Designing a minibinder against PagP

The target was the lipid A acyltransferase PagP from Laribacter hongkongensis: GDTVPAVPETPAAPAAPAVQETPASSAAPGFWQRSWDNVETTWRSDRYELYLPAITWHNRAFYDRDKIDEYNEHPWGLGLGRYRYDSDGNWHALYAMFFLDSHDKVEPFAGYAWQKIWRPADDVRLGAGFTVGVTARSDYSYIPFPAILPLVSVEYRRLALQATYIPGGHNNGNVLFGWLRWQL

The starting design was a minibinder of 92 residues: NKERLIRFMRRVIDRIEERLRERGEDDPGTRLAIAAFRRRADLLERVLEREPLSPLLKFPARSFLFILAIALRELGEEEEAERVEREAERLQ

Co-folded model of the target and the binder:
Amino acid sequence: GDTVPAVPETPAAPAAPAVQETPASSAAPGFWQRSWDNVETTWRSDRYELYLPAITWHNRAFYDRDKIDEYNEHPWGLGLGRYRYDSDGNWHALYAMFFLDSHDKVEPFAGYAWQKIWRPADDVRLGAGFTVGVTARSDYSYIPFPAILPLVSVEYRRLALQATYIPGGHNNGNVLFGWLRWQL
Amino acid sequence: NKERLIRFMRRVIDRIEERLRERGEDDPGTRLAIAAFRRRADLLERVLEREPLSPLLKFPARSFLFILAIALRELGEEEEAERVEREAERLQ
Repeated sequence: GDTVPAVPETPAAPAAPAVQETPASSAAPGFWQRSWDNVETTWRSDRYELYLPAITWHNRAFYDRDKIDEYNEHPWGLGLGRYRYDSDGNWHALYAMFFLDSHDKVEPFAGYAWQKIWRPADDVRLGAGFTVGVTARSDYSYIPFPAILPLVSVEYRRLALQATYIPGGHNNGNVLFGWLRWQL
Repeated sequence: NKERLIRFMRRVIDRIEERLRERGEDDPGTRLAIAAFRRRADLLERVLEREPLSPLLKFPARSFLFILAIALRELGEEEEAERVEREAERLQ
């Protein structure tokens, strides 16, 4: 059966539960208002999913071989997010995650994600989209900075394998980062 | 102590797996998720063999326990989830 969207229920007090703005606006909501509405709706979701970082793959075209041998490409980490599927069937999430590098330093990322979702079979989903977030990395003295990263996913029931590519230069960035997502 | 914490984590993961099997969820995706949970416990154990349970290591351990409690709660294991949350709070 179809999943009912997880929209928080306001109390059933005499105030109209969904206050319909009566005055007609002559302008449709702009890009930033729609974006904020999506974030707020996702924040109010009752559905959680777990993020389990699984692999980093450093693009060998941009790395010296001895540098590749020094990296841990199977990071330990954790994340948690709230998620929803909108009326078009597309995925939205608001999440926070971290991983531990080989020196036990916490490397955080938090952000908002969206993917268009194709459903080739009842239990199978494919996704493509992006995430916008903030990270702070030990390589940059934990100075927070924004990032926009592409996303792709292959999903089966509760489980998704999702990945991004982090661009960069020589011996820096150019990493395929993959994680498991598990919907609760 | 550290060994008790790791055994506790493994017992909780076993309970989650058992509950999933009772619901008929034993597909390859579920098995992979359980393996990923177990890897987190295994890796934490290896780190703790070399280092004390410092405040820096208490954060990932506590975070892992809270995530396991969320999974238990979503599987209807409310009493066990509360036990796991209490254990996580003891790591402060």

The site was a largely hydrophobic stretch of target strands, including Leu50, Leu52, Leu78, Phe98 and Trp182, with Trp76, Arg157 and Arg158 in adjoining loops. The binder met it mainly through its second and third helices. All structures and outcomes here are model predictions, and experiments might show something different. Each variant was made from, and compared with, the best design so far, called the parent sequence.

Variant 1. The change p.Leu32Phe replaced a leucine in the binder's second helix that rested against target Leu159 and Leu180. The result was inferior by the score and was dropped. Phenylalanine reached the same two leucines, but binder Asp27 lost contact with target Tyr156, and binder Arg40 lost a hydrogen bond to target Trp76. The bulkier ring may have shifted the binder's seating.

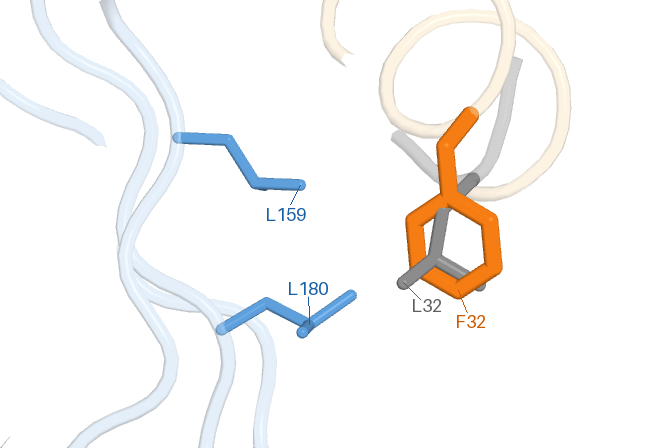
The p.Leu32Phe change beside target Leu159 and Leu180, with the old side chain gray, the new one orange and target residues blue. Only one of the repeated predictions is pictured each time, with dashes for its possible hydrogen bonds; the text goes by what most predictions agree on, which may be fewer bonds.

Variant 2. In a binder loop, p.Glu25Asp shortened an acidic side chain that formed a salt bridge with target Arg158. By the score this was far inferior, and the parent sequence stayed. The binder could not be placed reliably on the target, so no contacts explained the loss. Shorter reach may have mattered in this particular sequence.

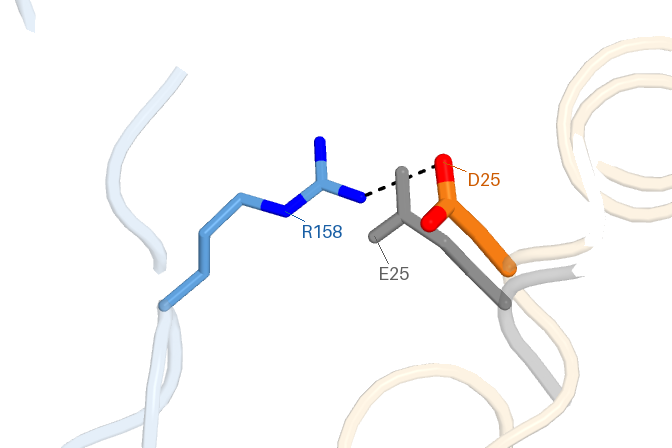
The p.Glu25Asp change with target Arg158.

Variant 3. The pair p.Arg40Met/p.Ser63Phe altered the second and third helices. Binder Arg40 had lain against target Leu52 and Trp76 and hydrogen-bonded to the backbone of Pro53 and Gly77, while binder Ser63 touched target Phe98. The variant proved far inferior by the score and was discarded. No dependable binding arrangement emerged. Methionine cannot replace arginine's side-chain hydrogen bonds, although crowding at position 63 was also a possible cause.

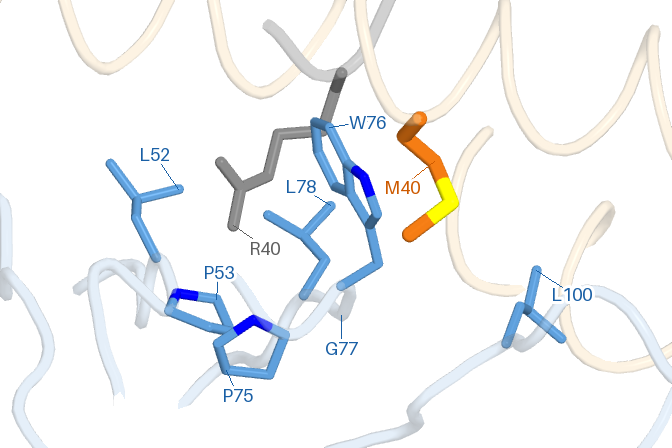
The p.Arg40Met change among target Leu52, Pro53, Trp76 and Gly77.

Variant 4. With p.Arg40Leu/p.Phe59Arg, the binder gave up the same arginine and a third-helix ring that touched target Phe98. This pair was also far inferior by the score and was not kept. Its position on the target was uncertain. Lost hydrogen bonds, a charge beside a hydrophobic patch, or both could have been responsible.

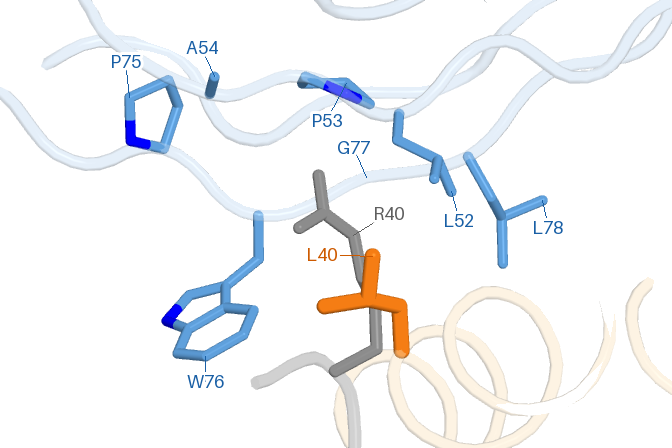
The p.Arg40Leu change among target Leu52, Pro53, Trp76 and Gly77.

Variant 5. In the third helix, p.Pro60Trp replaced a proline that contacted target Trp76 and Phe98. Superior by the score, this variant became the parent sequence. Tryptophan kept both partners and added target Leu78 and Leu100, while binder Leu44 and Val47 settled against target Trp76. A longer hydrophobic side chain probably covered this patch better, and removing proline may have steadied the helix.

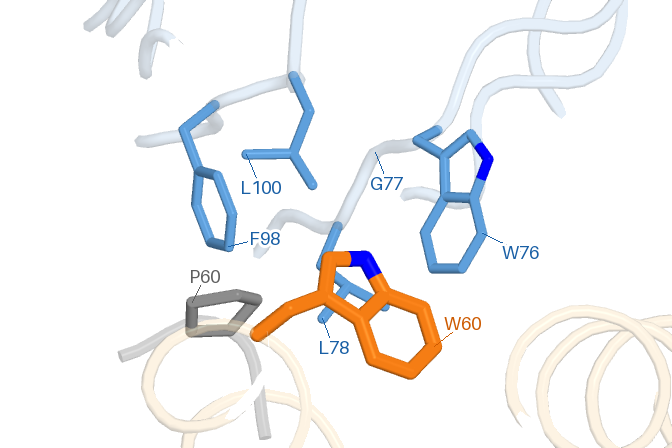
The p.Pro60Trp change with target Trp76, Leu78, Phe98 and Leu100.

Variant 6. The change p.Phe59Leu exchanged the binder ring lying against target Phe98 for a smaller, branched side chain. It came out inferior by the score, so Phe59 remained. Leucine made no lasting contact with the target, suggesting that this position needed the reach or flat face of a ring. A new salt bridge from binder Arg39 to target Glu73 evidently did not compensate.

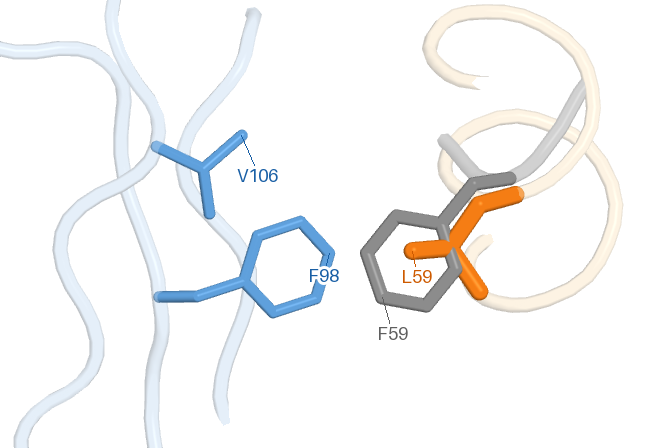
The p.Phe59Leu change with target Phe98 and Val106.

Variant 7. Two second-helix leucines changed in p.Leu32Ile/p.Leu43Gln. The first had touched target Leu159 and Leu180, and the second target Trp76. The pair was superior by the score, and both changes were carried forward. Each new residue kept the same partners, so the contacts did not explain the gain, and neither change could be credited alone.

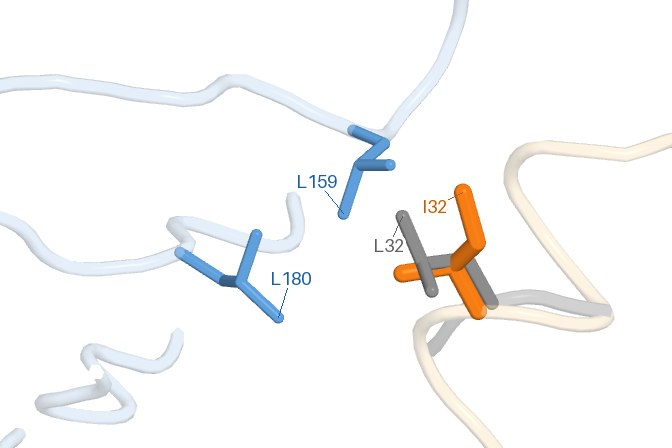
The p.Leu32Ile change beside target Leu159 and Leu180.

Variant 8. Early in the second helix, p.Thr30Asn replaced a threonine that had no consistent target partner. The variant was superior by the score and took over as the parent sequence. Asparagine lay against target Trp182 and hydrogen-bonded to it, while binder Ala71 gained contact with target Leu184. Tryptophan offers a ring NH as well as a hydrophobic face, and engaging both probably helped.

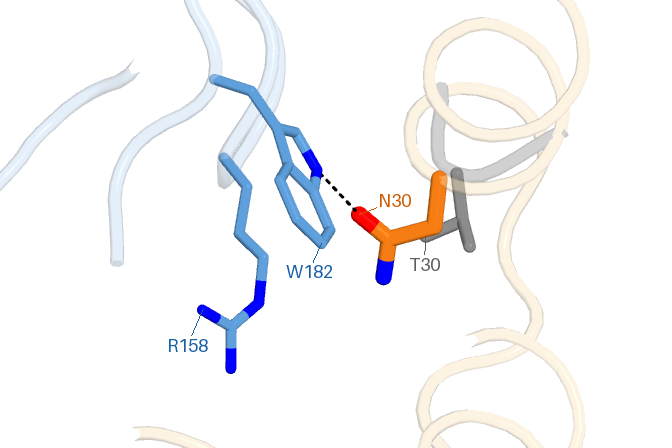
The p.Thr30Asn change with target Arg158 and Trp182.

Variant 9. The change p.Ile67Asn put a polar group in the third helix, where isoleucine had touched target Leu50 and Leu78. The score was essentially unchanged, and Ile67 stayed. Asparagine kept the Leu50 contact, lost Leu78 and hydrogen-bonded to the backbone of target Gly79. That bond may have roughly repaid the lost hydrophobic contact.

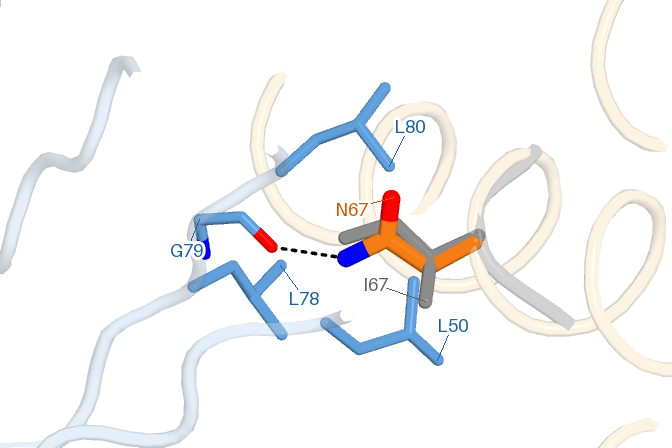
The p.Ile67Asn change among target Leu50, Leu78, Gly79 and Leu80.

Variant 10. The pair p.Phe64Leu/p.Ile67Asn repeated that substitution and also trimmed binder Phe64, another neighbor of target Leu78. It scored about level with the parent sequence and was not adopted. Leucine still reached Leu78, and asparagine again bonded to target Gly79. Binder Arg40 gained contact with target Trp76 as binder Leu44 and Val47 lost it, so these adjustments may have cancelled out.

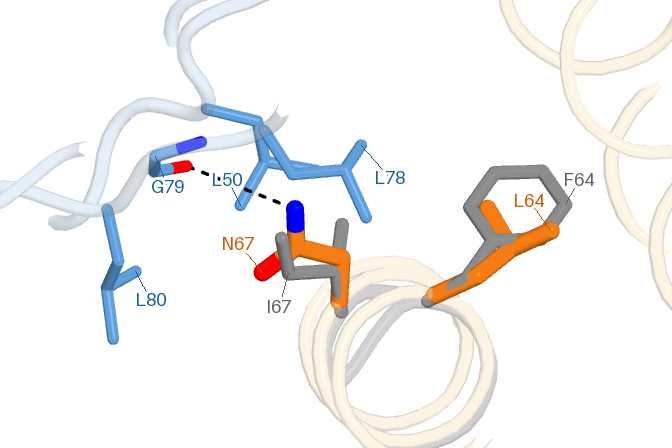
The p.Phe64Leu/p.Ile67Asn changes with target Leu50, Leu78, Gly79 and Leu80.

Variant 11. In p.Asp27Trp/p.Val47Met, the binder's loop aspartate had touched target Tyr156 and formed a salt bridge with Arg157, while its second-helix valine touched target Trp76. The combination was far inferior by the score and was set aside. Tryptophan spread over target Tyr156, Arg157 and Arg158 without the salt bridge, and methionine stayed on Trp76. Binder Asn30 also stopped resting against target Trp182. Bulk in the loop may have disturbed this region, though neither change was tested alone.

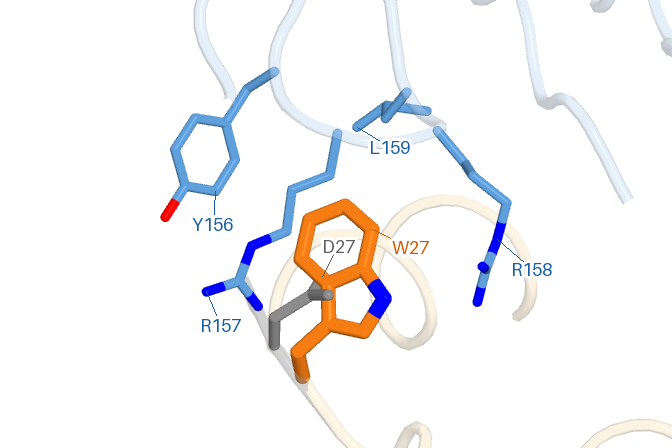
The p.Asp27Trp change with target Tyr156, Arg157, Arg158 and Leu159.

Variant 12. The change p.Phe59Tyr added a hydroxyl to the binder ring that met target Phe98. The score hardly moved, and the parent sequence was retained. Tyrosine preserved the contact that leucine had lost, supporting the inference that an aromatic ring mattered here.

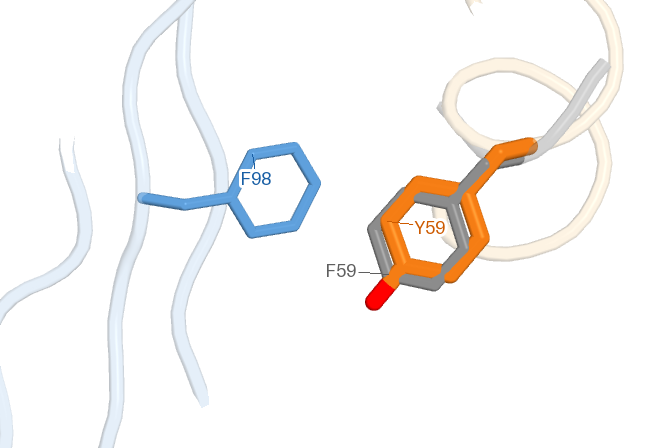
The p.Phe59Tyr change beside target Phe98.

Variant 13. With p.Trp60Met, a flexible side chain replaced the binder tryptophan, which by then lay against target Trp76 and Leu78. Slightly superior by the score, this became the parent sequence. Methionine touched target Trp76 and Leu100, and binder Arg40 and Phe64 gained contact with Trp76 while binder Val47 lost it. The slimmer side chain perhaps preserved hydrophobic coverage while leaving its neighbors more room.

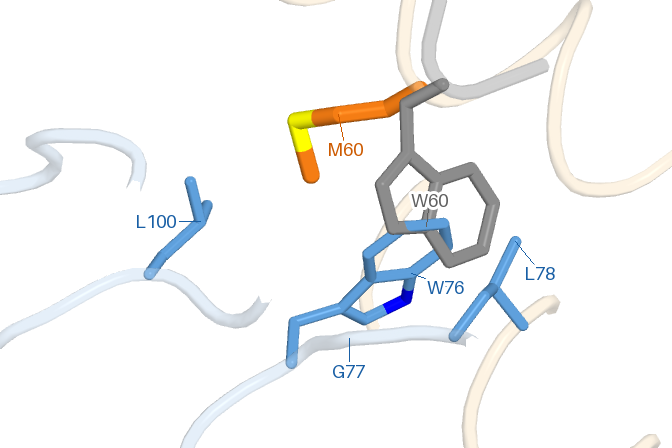
The p.Trp60Met change among target Trp76, Gly77, Leu78 and Leu100.

Variant 14. The pair p.Gly29Phe/p.Asn30Glu altered the start of the second helix, where glycine only grazed target Tyr156 and Leu159 and asparagine bonded to target Trp182. By the score it was about equal to the parent sequence, which stayed. Phenylalanine met Tyr156, and glutamate, also a hydrogen-bond acceptor, kept the bond to Trp182. Binder Asp27 lost its hold on target Tyr156 and Arg157, possibly offsetting the new ring contact.

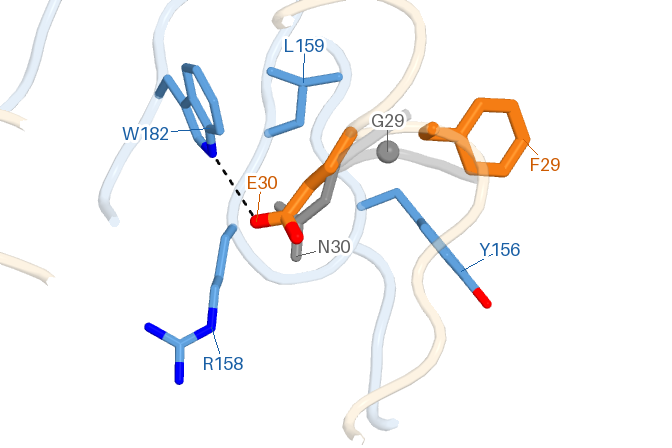
The p.Gly29Phe/p.Asn30Glu changes with target Tyr156, Arg158, Leu159 and Trp182.

Variant 15. The changes p.Glu25Asp/p.Leu56Asn shortened the binder's partner for target Arg158 and replaced a third-helix leucine that brushed target Leu100, Asp104 and Val106. The score showed little difference, and neither was kept. Aspartate maintained the salt bridge, while asparagine only skimmed Val106. The contrast with variant 2 suggested that tolerance of aspartate depended on the rest of the binder sequence.

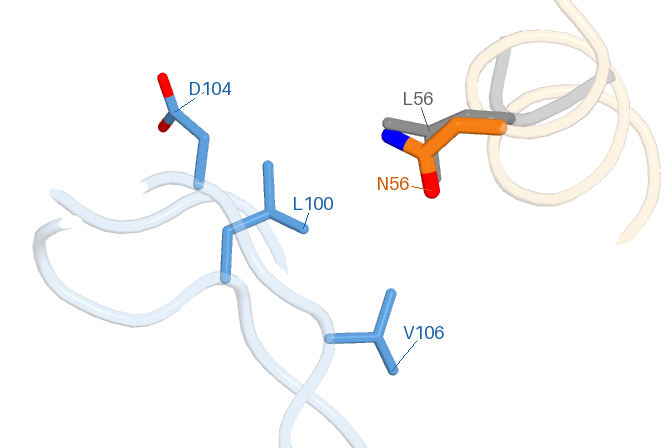
The p.Leu56Asn change with target Leu100, Asp104 and Val106.

The best design overall was variant 13: NKERLIRFMRRVIDRIEERLRERGEDDPGNRIAIAAFRRRADQLERVLEREPLSPLLKFMARSFLFILAIALRELGEEEEAERVEREAERLQ

It carried p.Thr30Asn/p.Leu32Ile/p.Leu43Gln/p.Pro60Met relative to the starting design. It was far superior to that design by the score, and its interface was predicted with confidence.

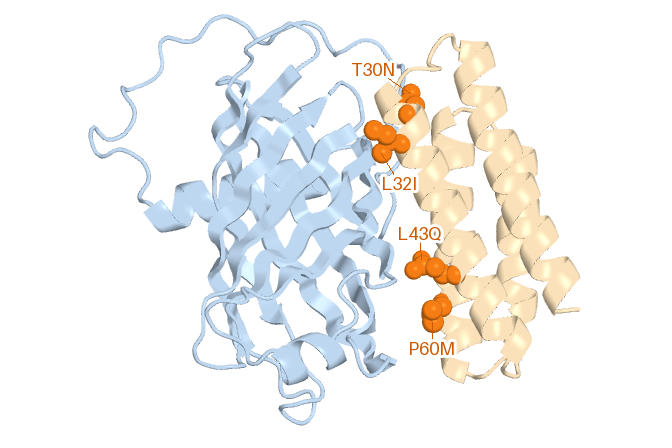
The final complex, with the target pale blue, the binder pale orange and side chains that differ from the start as orange spheres.

Against this target, the predictions favored a hydrophobic binder face with well-placed polar groups. Binder Phe37, Phe64 and Ile67 covered the target's strand leucines, although leucine at 64 and a hydrogen-bonding asparagine at 67 were tolerated. Position 60 did better with methionine or tryptophan than with proline beside target Trp76, and position 59 favored an aromatic ring against target Phe98. Ile32 and Gln43 were favored as a pair. The preferred polar features were a hydrogen-bond acceptor at 30 for target Trp182, arginine at 40 reaching the target backbone, and acidic residues at 25 and 27 facing target Arg158 and Arg157, with glutamate the safer choice at 25. The predictions argued against phenylalanine at 32 and leucine at 59. They also disfavored hydrophobic replacements for Arg40 or Asp27, though that evidence came only from paired changes.